# Side-chain swaps in an antibody Fv against an S4 domain protein

The target is the RNA-binding S4 domain-containing protein from unclassified Sphingorhabdus.

Target sequence: MRIDKLLFFLRFAKSRTLAQNWAETGHIRVNGRRVEKGSQPIAIGDIITLPIGEAVVTFKLLSTPLRRGPACEALLCYQRID

Starting Fv, numbered sequentially along each chain: VH: QVQLQESGPGLVKPSETLSLTCTVSGFSVKDHIWHWVRQAPGKGLEWLGVIITSGYTMYNTPFTSRLTISVDTSKNQFSLKLSSVTAADTAVYYCAREPLTGHLHWGQGTLVTVSS VL: EIVLTQSPDFQSVTPKEKVTITCRASQSVSYYLHWYQQKPDQSPKLLIKHATTLHSGIPSRFSGSGSGTDFTLTINSLEAEDAATYYCQQSLTYPLTFGQGTKLEIK

A model of the two together, with the target as the first chain:
């Protein structure tokens, strides 16, 4: 699944365009490597690191969301690492 | 601003565990990306590992069996343990914060000597 | 692992002359390359971030250029306080890696 769509569906980004911008500016790492395109494929088990506000957020993808649903549906798809 | 200060014993015996702590002020240790880097006397810089937030770690390949990096959020510190040390582990050890740009904000560094 | 190779390893230079230090990456690191200055018994000090951006408080005689695999640090008019060891570092991926260093001395 594309990282820009993933971040939008998981409710980390308010729009797919914002998520694409984060990816293109190199602010997102997947398994320790920077992504540079919103189209970067993400697999179950990948570790994603991104800035949210003034903090860094890291999560592991557990399942692929099918839509941008309510927050409780999104929370089932990933595990925060904190 | 952000200050990083390494602390720990300056002398460690061979085969024992090297243990260092980095005390952080200005940022919450659980919200950022933290590194350990070392420099043997007269040598270059060697990346040891990273801890992202309070839980996700990656270690440089030569150290995967001996290195542990951990966080203590109550003290706002992160730590290094390197087991089974030899004279080759004698170095200045730096803790560092990685901002989004990926360059490092370095601590002061602390010399650790491994000697009988 | 991305290997960074600096050139030269050592250079003795006359004040006010131009100095060029190169860093070559074993694979593209895009613009995720940084330059540091390190004086004896000190931590590395950031000079240039993202290949070309001068860090705040660094004198304008320092500049950086390049992208991908080939990068250059330039000191346009060398000063005595510029005697130090210089390192490049990539931040594209972990492990973070550093060049082996370039030591500059003043004649």
């Amino acid at each position: 699944m594309r990282i820009d769509k993933l971040l939008f569906f998981l409710r980390f980004a308010k729009s797919r365009t914002l998520a694409q911008n984060w990816a293109e500016t190199g602010h997102i790492r997947v398994n320790g490597r920077r992504v540079e395109k919103g189209s970067q494929p993400i697999a179950i088990g990948d570790i994603i690191t991104l800035p949210i506000g003034e903090a860094v957020v890291t999560f592991k993808l557990l399942s692929t969301p099918l839509r941008r649903g309510p927050a409780c549906e999104a929370l089932l798809c990933y595990q925060r690492i904190d | 601003q952000v200050q990083l200060q390494e602390s720990g014993p300056g002398l460690v015996k061979p085969s024992e565990t090297l243990s260092l702590t980095c005390t952080v002020s200005g940022f919450s240790v659980k919200d950022h990306i933290w590194h350990w880097v070392r420099q043997a006397p007269g040598k270059g810089l060697e990346w040891l590992g990273v801890i992202i937030t309070s839980g996700y770690t990656m270690y440089n390949t030569p150290f995967t069996s001996r290195l542990t990096i951990s966080v203590d959020t109550s003290k706002n510190q992160f730590s290094l343990k390197l087991s089974s040390v030899t004279a080759a582990d004698t170095a200045v050890y730096y803790c560092a914060r990685e901002p989004l740009t990926g360059h490092l904000h370095w601590g002061q560094g602390t010399l650790v000597t491994v000697s009988s | 692992e991305i290997v960074l190779t600096q050139s030269p390893d050592f250079q003795s230079v006359t004040p006010k002359e131009k100095v060029t230090i190169t860093c070559r990456a074993s694979q593209s690191v895009s613009y995720y390359l940084h330059w540091y200055q390190q004086k004896p018994d000190q931590s590395p000090k950031l000079l240039i971030k993202h290949a070309t951006t001068l860090h705040s408080g660094i004198p304008s005689r320092f500049s950086g250029s390049g992208s991908g695999t080939d990068f250059t640090l330039t000191i346009n008019s060398l000063e005595a306080e510029d005697a130090a060891t210089y390192y490049c570092q990539q931040s594209l991926t972990y492990p973070l890696t550093f060049g082996q260093g370039t030591k500059l001395e003043i004649k």

All structures and outcomes here are computed predictions, and none is confirmed by experiment.

## Light-chain T93->F

Light-chain T93, in CDR-L3, rests against target R33 and becomes phenylalanine. Predicted affinity worsens sharply. No reliable binding arrangement emerges, perhaps because the ring is too bulky beside R33. The starting design remains the incumbent, the best so far and the basis of each variant until bettered.

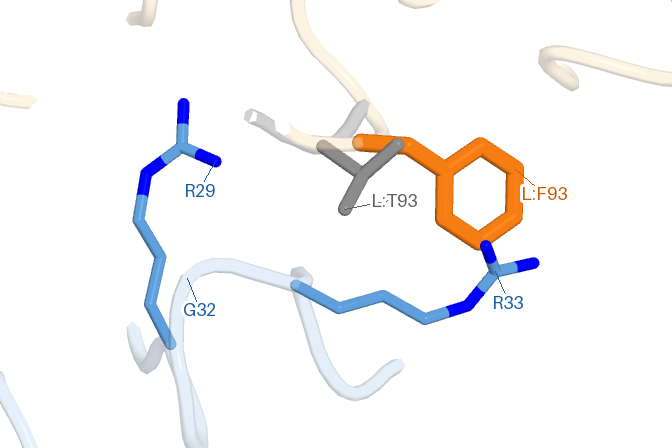
Light-chain T93->F laid onto the earlier pose, with the old side chain gray, the new one orange and target R29, G32 and R33 blue. Dashes in these pictures mark polar contacts in a single prediction; the description keeps to bonds found in a majority of the models.

## Heavy-chain H32->Y and Y56->R

Heavy-chain H32 in CDR-H1 grazes target E54 and V56, while heavy-chain Y56 in CDR-H2 lies against target I47. Predicted binding with tyrosine and arginine in their places is severely impaired. The complex cannot be modelled confidently. A charge may suit hydrophobic I47 poorly, though either swap could be responsible.

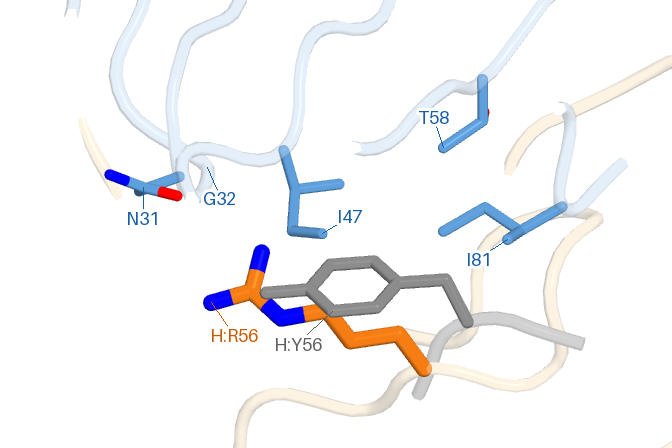
Heavy-chain Y56->R with target I47, T58 and I81.

## Light-chain S30->I and L92->I

Light-chain S30 in CDR-L1 hydrogen-bonds to target E36, and the light-chain L92 backbone bonds to target R29 and R34. Isoleucine at both is worth a look, because it hardly moves predicted binding. Light-chain I30 packs against E36, and I92 keeps only the R34 bond. The new packing may offset the lost bonds.

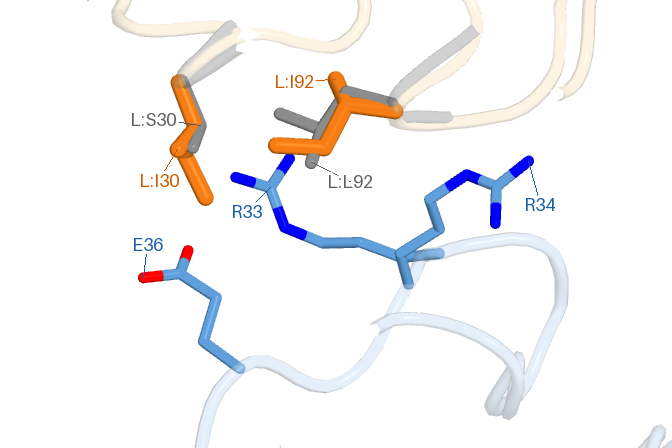
Light-chain S30->I and L92->I with target R33, R34 and E36.

## Heavy-chain M58->N and light-chain S91->Q

Heavy-chain M58 brushes target N31 and G32, and the light-chain S91 backbone bonds to target R29 and R34. Predicted affinity after these swaps stands far below the incumbent's. Heavy-chain N58 makes no lasting contact, light-chain Q91 and L92 lose their bonds to R29, and light-chain Y94 loses its R29 packing and G32 bond. New contacts from heavy-chain L100 and T101 apparently cannot compensate for a loosened CDR-L3.

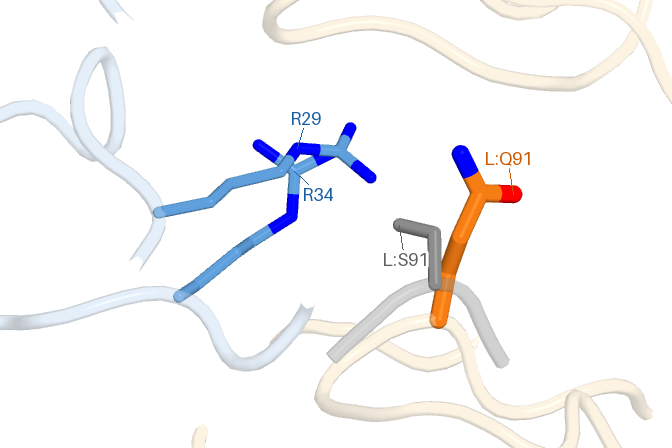
Light-chain S91->Q with target R29 and R34.

## Heavy-chain Y56->E and light-chain T93->Q

Glutamate replaces the heavy-chain ring lying on target I47, and glutamine replaces the light-chain threonine beside target R33. Upon these swaps, the complex is predicted to form far less readily. Its geometry is uncertain. Charge near I47 is again a plausible cause, but the glutamine may contribute.

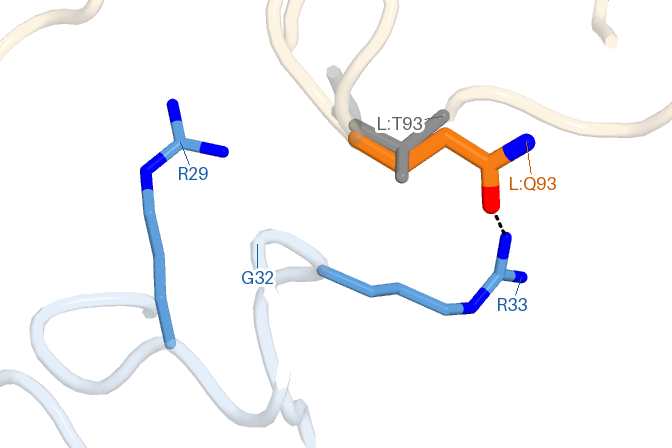
Light-chain T93->Q with target R29, G32 and R33.

## Heavy-chain T101->V

Heavy-chain T101 in CDR-H3 bonds through its backbone to target R34 and becomes the similarly shaped valine. Predicted affinity is maintained. Valine gives up that bond and packs against target H27, apparently an even trade.

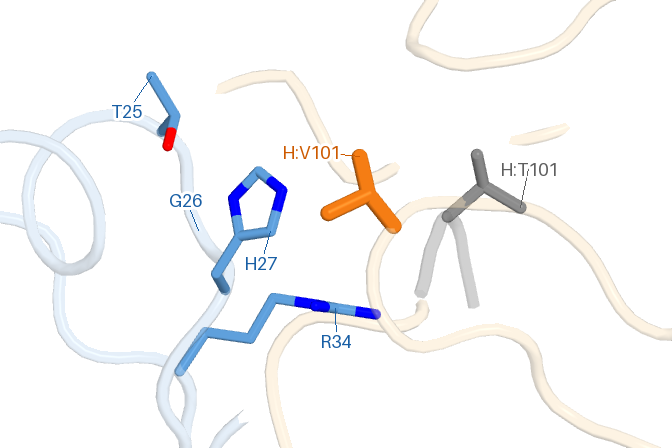
Heavy-chain T101->V with target H27 and R34.

## Heavy-chain E98->K and light-chain Q27->D

Heavy-chain E98 in CDR-H3 forms a salt bridge with target R29, while light-chain Q27 skims target R33. Modelled binding under these swaps is greatly impaired. The Fv docks differently, with heavy-chain K98 bonding to the target D82 backbone and light-chain D27 bridging to target R29 and R34. Repulsion between lysine and R29 may disfavor the original arrangement.

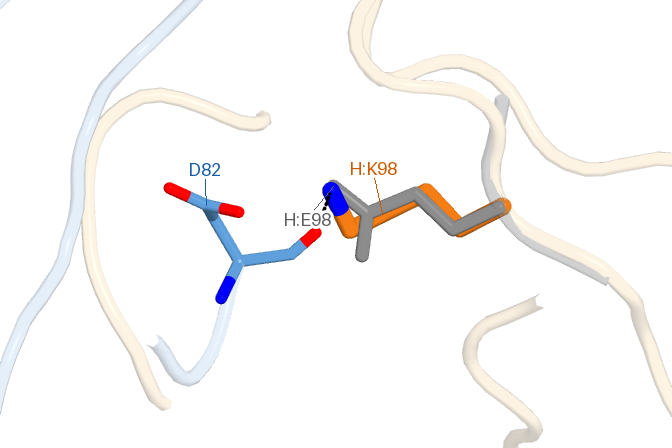
Heavy-chain E98->K with target D82, the old binder laid onto the new pose.

## Heavy-chain S28->Y

Heavy-chain S28 in CDR-H1 has no persistent contact with the target. Tyrosine here merits attention, because it improves predicted binding. It makes no lasting contact either, so the contacts leave the gain unexplained. This variant becomes the incumbent.

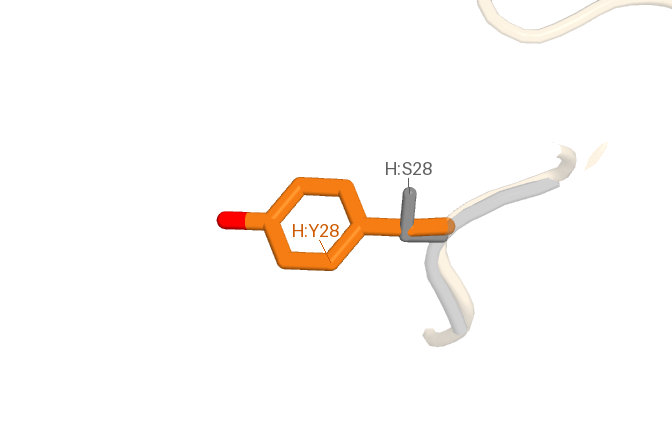
Heavy-chain S28->Y, with no target residue close enough to draw.

## Light-chain Y32->F and S91->A

Each swap removes a hydroxyl. Light-chain Y32 leans on target R34, and the light-chain S91 backbone bonds to target R29 and R34. Predicted affinity afterwards stands below the incumbent's. Alanine keeps both bonds, and phenylalanine touches target G26, R34 and E36. Heavy-chain E98 gains a salt bridge to R34 as heavy-chain T101 loses its bond there, suggesting a less favorable fit around that arginine.

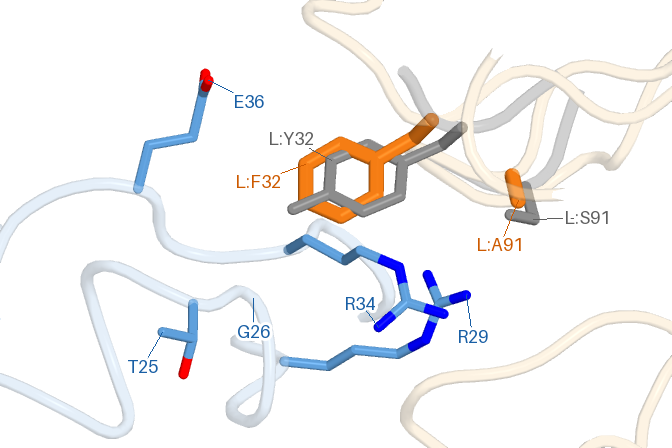
Light-chain Y32->F and S91->A with target G26, R29, R34 and E36.

## Heavy-chain E98->D and light-chain Y94->L

Heavy-chain E98 pairs with target R29, while light-chain Y94 packs against and hydrogen-bonds to both target R29 and G32. With aspartate and leucine, the complex is expected to form much less readily. No dependable structure results. The shorter acid and the missing phenol could each weaken the hold on R29.

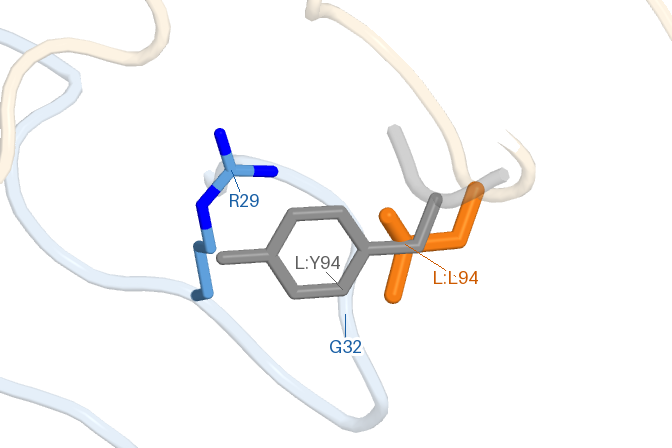
Light-chain Y94->L laid onto the earlier pose, with target R29 and G32.

## Heavy-chain G55->S and T101->S

Heavy-chain G55 in CDR-H2 just reaches target I81, and the heavy-chain T101 backbone bonds to target R34. Both become serine, and predicted affinity improves. Heavy-chain S55 bonds to the target D82 backbone, while S101 retains the R34 bond. The D82 bond may explain the gain, though neither swap is tested alone. Both join heavy-chain Y28 in the incumbent.

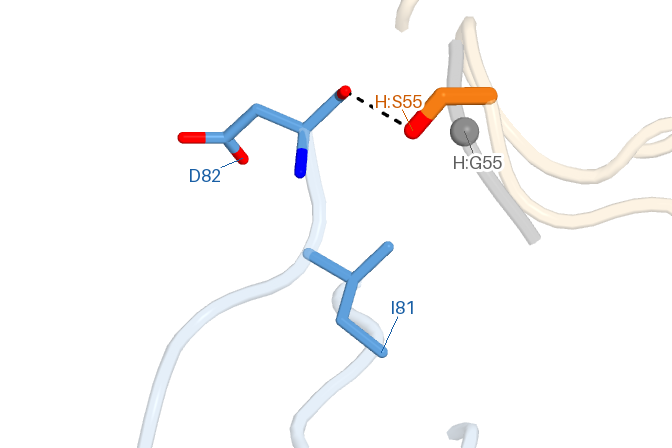
Heavy-chain G55->S with target I81 and D82.

## Heavy-chain L100->I

Heavy-chain L100 sits against target H27 and P51, and its backbone bonds to target R34. Predicted binding with isoleucine is preserved. All three contacts persist, suggesting that this patch accepts either branching pattern. The incumbent keeps leucine.

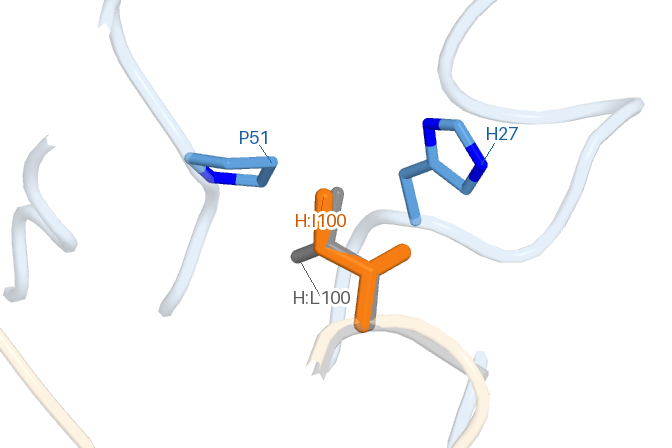
Heavy-chain L100->I with target H27 and P51.

## Light-chain T93->Y

In the incumbent, light-chain T93 touches target R33 and bonds to the target G32 backbone. Tyrosine here is instructive, because it impairs predicted binding. It still touches R33, but both it and light-chain Y94 lack the bonds to G32, and heavy-chain S101 loses its bond to target R34. As with phenylalanine, a ring seems to fit poorly.

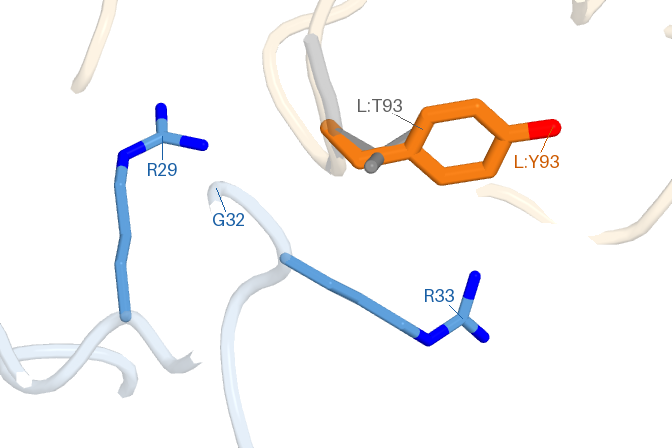
Light-chain T93->Y with target R29, G32 and R33.

## Light-chain V29->I

Light-chain V29 in CDR-L1 makes no sustained target contact. Computed affinity after the swap stands about level with the incumbent's. Isoleucine also stays clear of the target, which probably explains the indifference, and it is not retained.

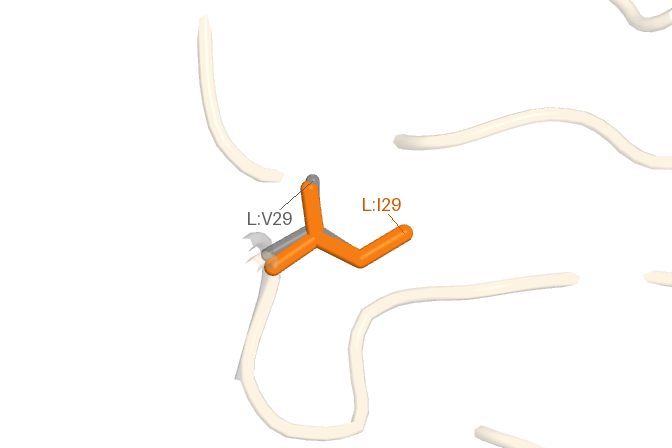
Light-chain V29->I, with no target residue near enough to show.

## Light-chain Y94->K

Lysine replaces light-chain Y94, which engages target R29 and G32 through packing and hydrogen bonds. Upon this swap, the complex is predicted to form far less readily. The Fv cannot be placed reliably, plausibly because a ring that cradles arginine gives way to a charge that repels it.

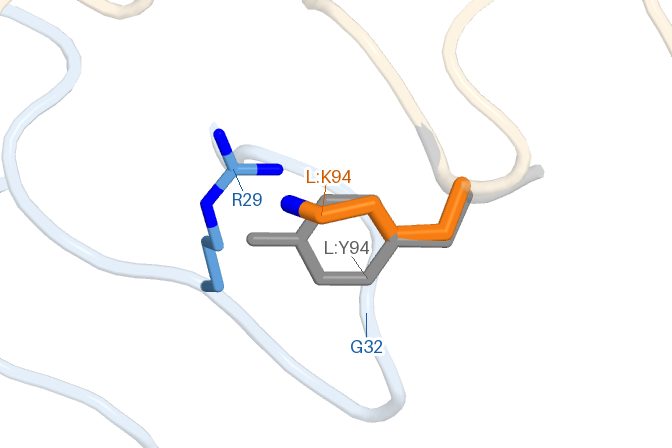
Light-chain Y94->K with target R29 and G32.

## Heavy-chain L100->I and light-chain V29->I

This variant alters both heavy-chain L100, which contacts target H27, P51 and R34, and light-chain V29, which has no stable target partner. Predicted affinity is essentially maintained. Heavy-chain I100 keeps its contacts, and although light-chain Y32 slips off target E36, that packing seems dispensable here. Neither swap is carried forward.

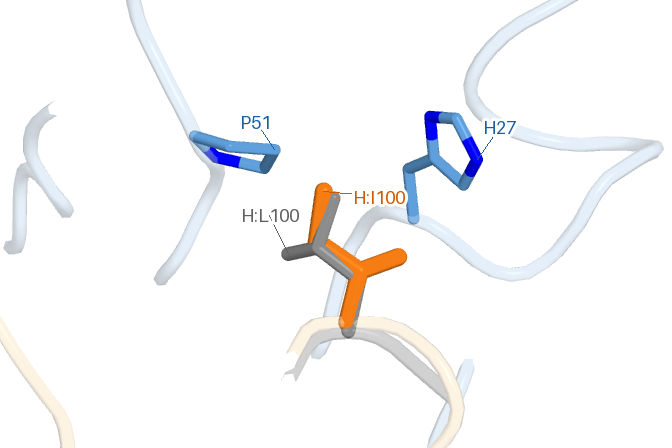
Heavy-chain L100->I in the paired variant, with target H27 and P51.

## Light-chain S91->W and T93->Q

Light-chain S91 bonds to target R29 and R34 through its backbone and to R34 through its hydroxyl, while light-chain T93 contacts target G32 and R33. Predicted binding under these swaps is impaired. Tryptophan keeps the backbone bonds and packs against R34, and glutamine bonds to R33 instead of G32. Heavy-chain L100 and S101 both lose their R34 bonds, possibly through crowding.

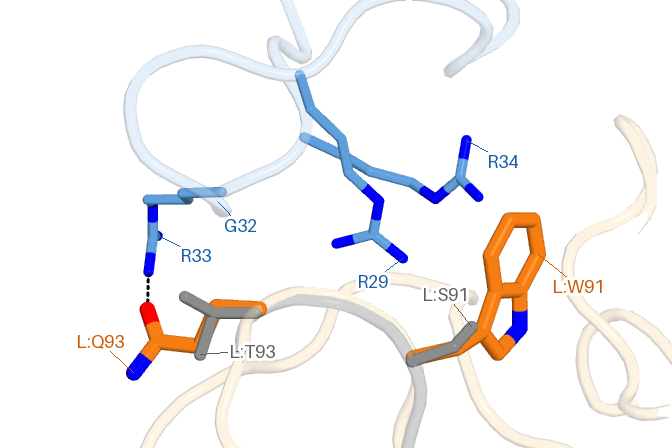
Light-chain S91->W and T93->Q with target R29, G32, R33 and R34.

## Light-chain Q27->D

Light-chain Q27 makes only glancing contact with target R33. Aspartate alone is worth examining, because it leaves predicted binding about the same. It finds no steady partner and is not kept. This points to heavy-chain E98->K as the likely cause of the earlier pair's large loss.

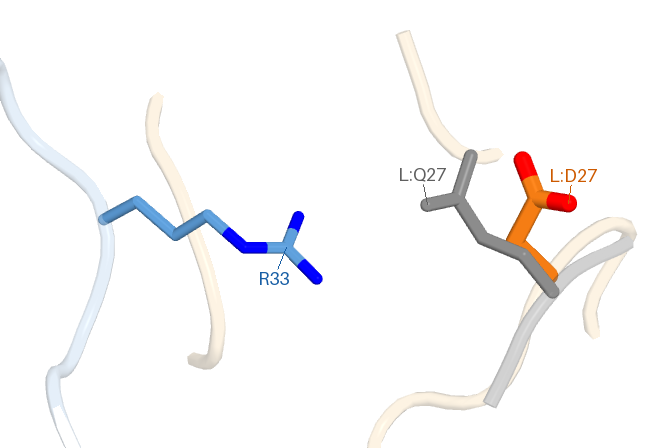
Light-chain Q27->D with target R33.

## Heavy-chain S28->Y, G55->S and T101->S together

The best design overall carries these three swaps. Its interface is confidently modelled, and its predicted binding is far better than the starting design's.

Final sequence: VH: QVQLQESGPGLVKPSETLSLTCTVSGFYVKDHIWHWVRQAPGKGLEWLGVIITSSYTMYNTPFTSRLTISVDTSKNQFSLKLSSVTAADTAVYYCAREPLSGHLHWGQGTLVTVSS VL: EIVLTQSPDFQSVTPKEKVTITCRASQSVSYYLHWYQQKPDQSPKLLIKHATTLHSGIPSRFSGSGSGTDFTLTINSLEAEDAATYYCQQSLTYPLTFGQGTKLEIK

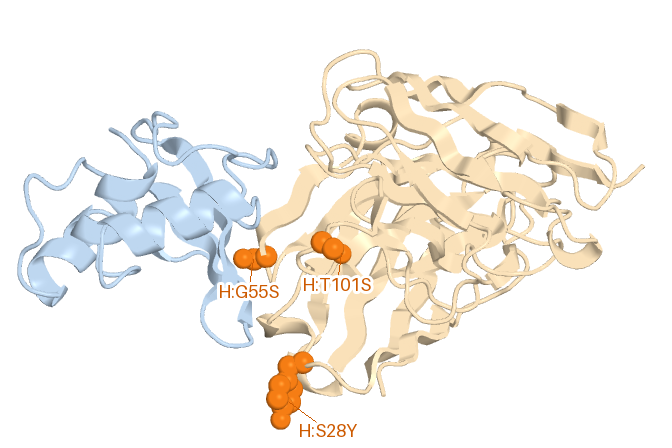
The whole final complex, with the target pale blue, the binder pale orange and side chains that differ from the start as orange spheres.

## What the target wants from a binder

The predictions favor a close polar fit around the target loop from R29 to R34. Target R29 is best served by glutamate at heavy-chain 98 and tyrosine at light-chain 94. Small hydroxyl-bearing residues at light-chain 91 and 93 appear to support the backbone bonds of CDR-L3, with light-chain Y32 lying against target R34.

Hydrophobic contacts complete the site: leucine or isoleucine at heavy-chain 100 meets target H27 and P51, heavy-chain Y56 covers target I47, and the untested heavy-chain I33 and I52 meet target V56 and T49. The predictions also favor tyrosine at heavy-chain 28 and, as a pair, serines at heavy-chain 55 and 101.

Light-chain 27, 29, 30 and 92 tolerate the swaps tried. The predictions argue against positive charge facing target R29 and rings at light-chain 93. On evidence from paired swaps only, they also discourage charge at heavy-chain 56 and bulk at light-chain 91.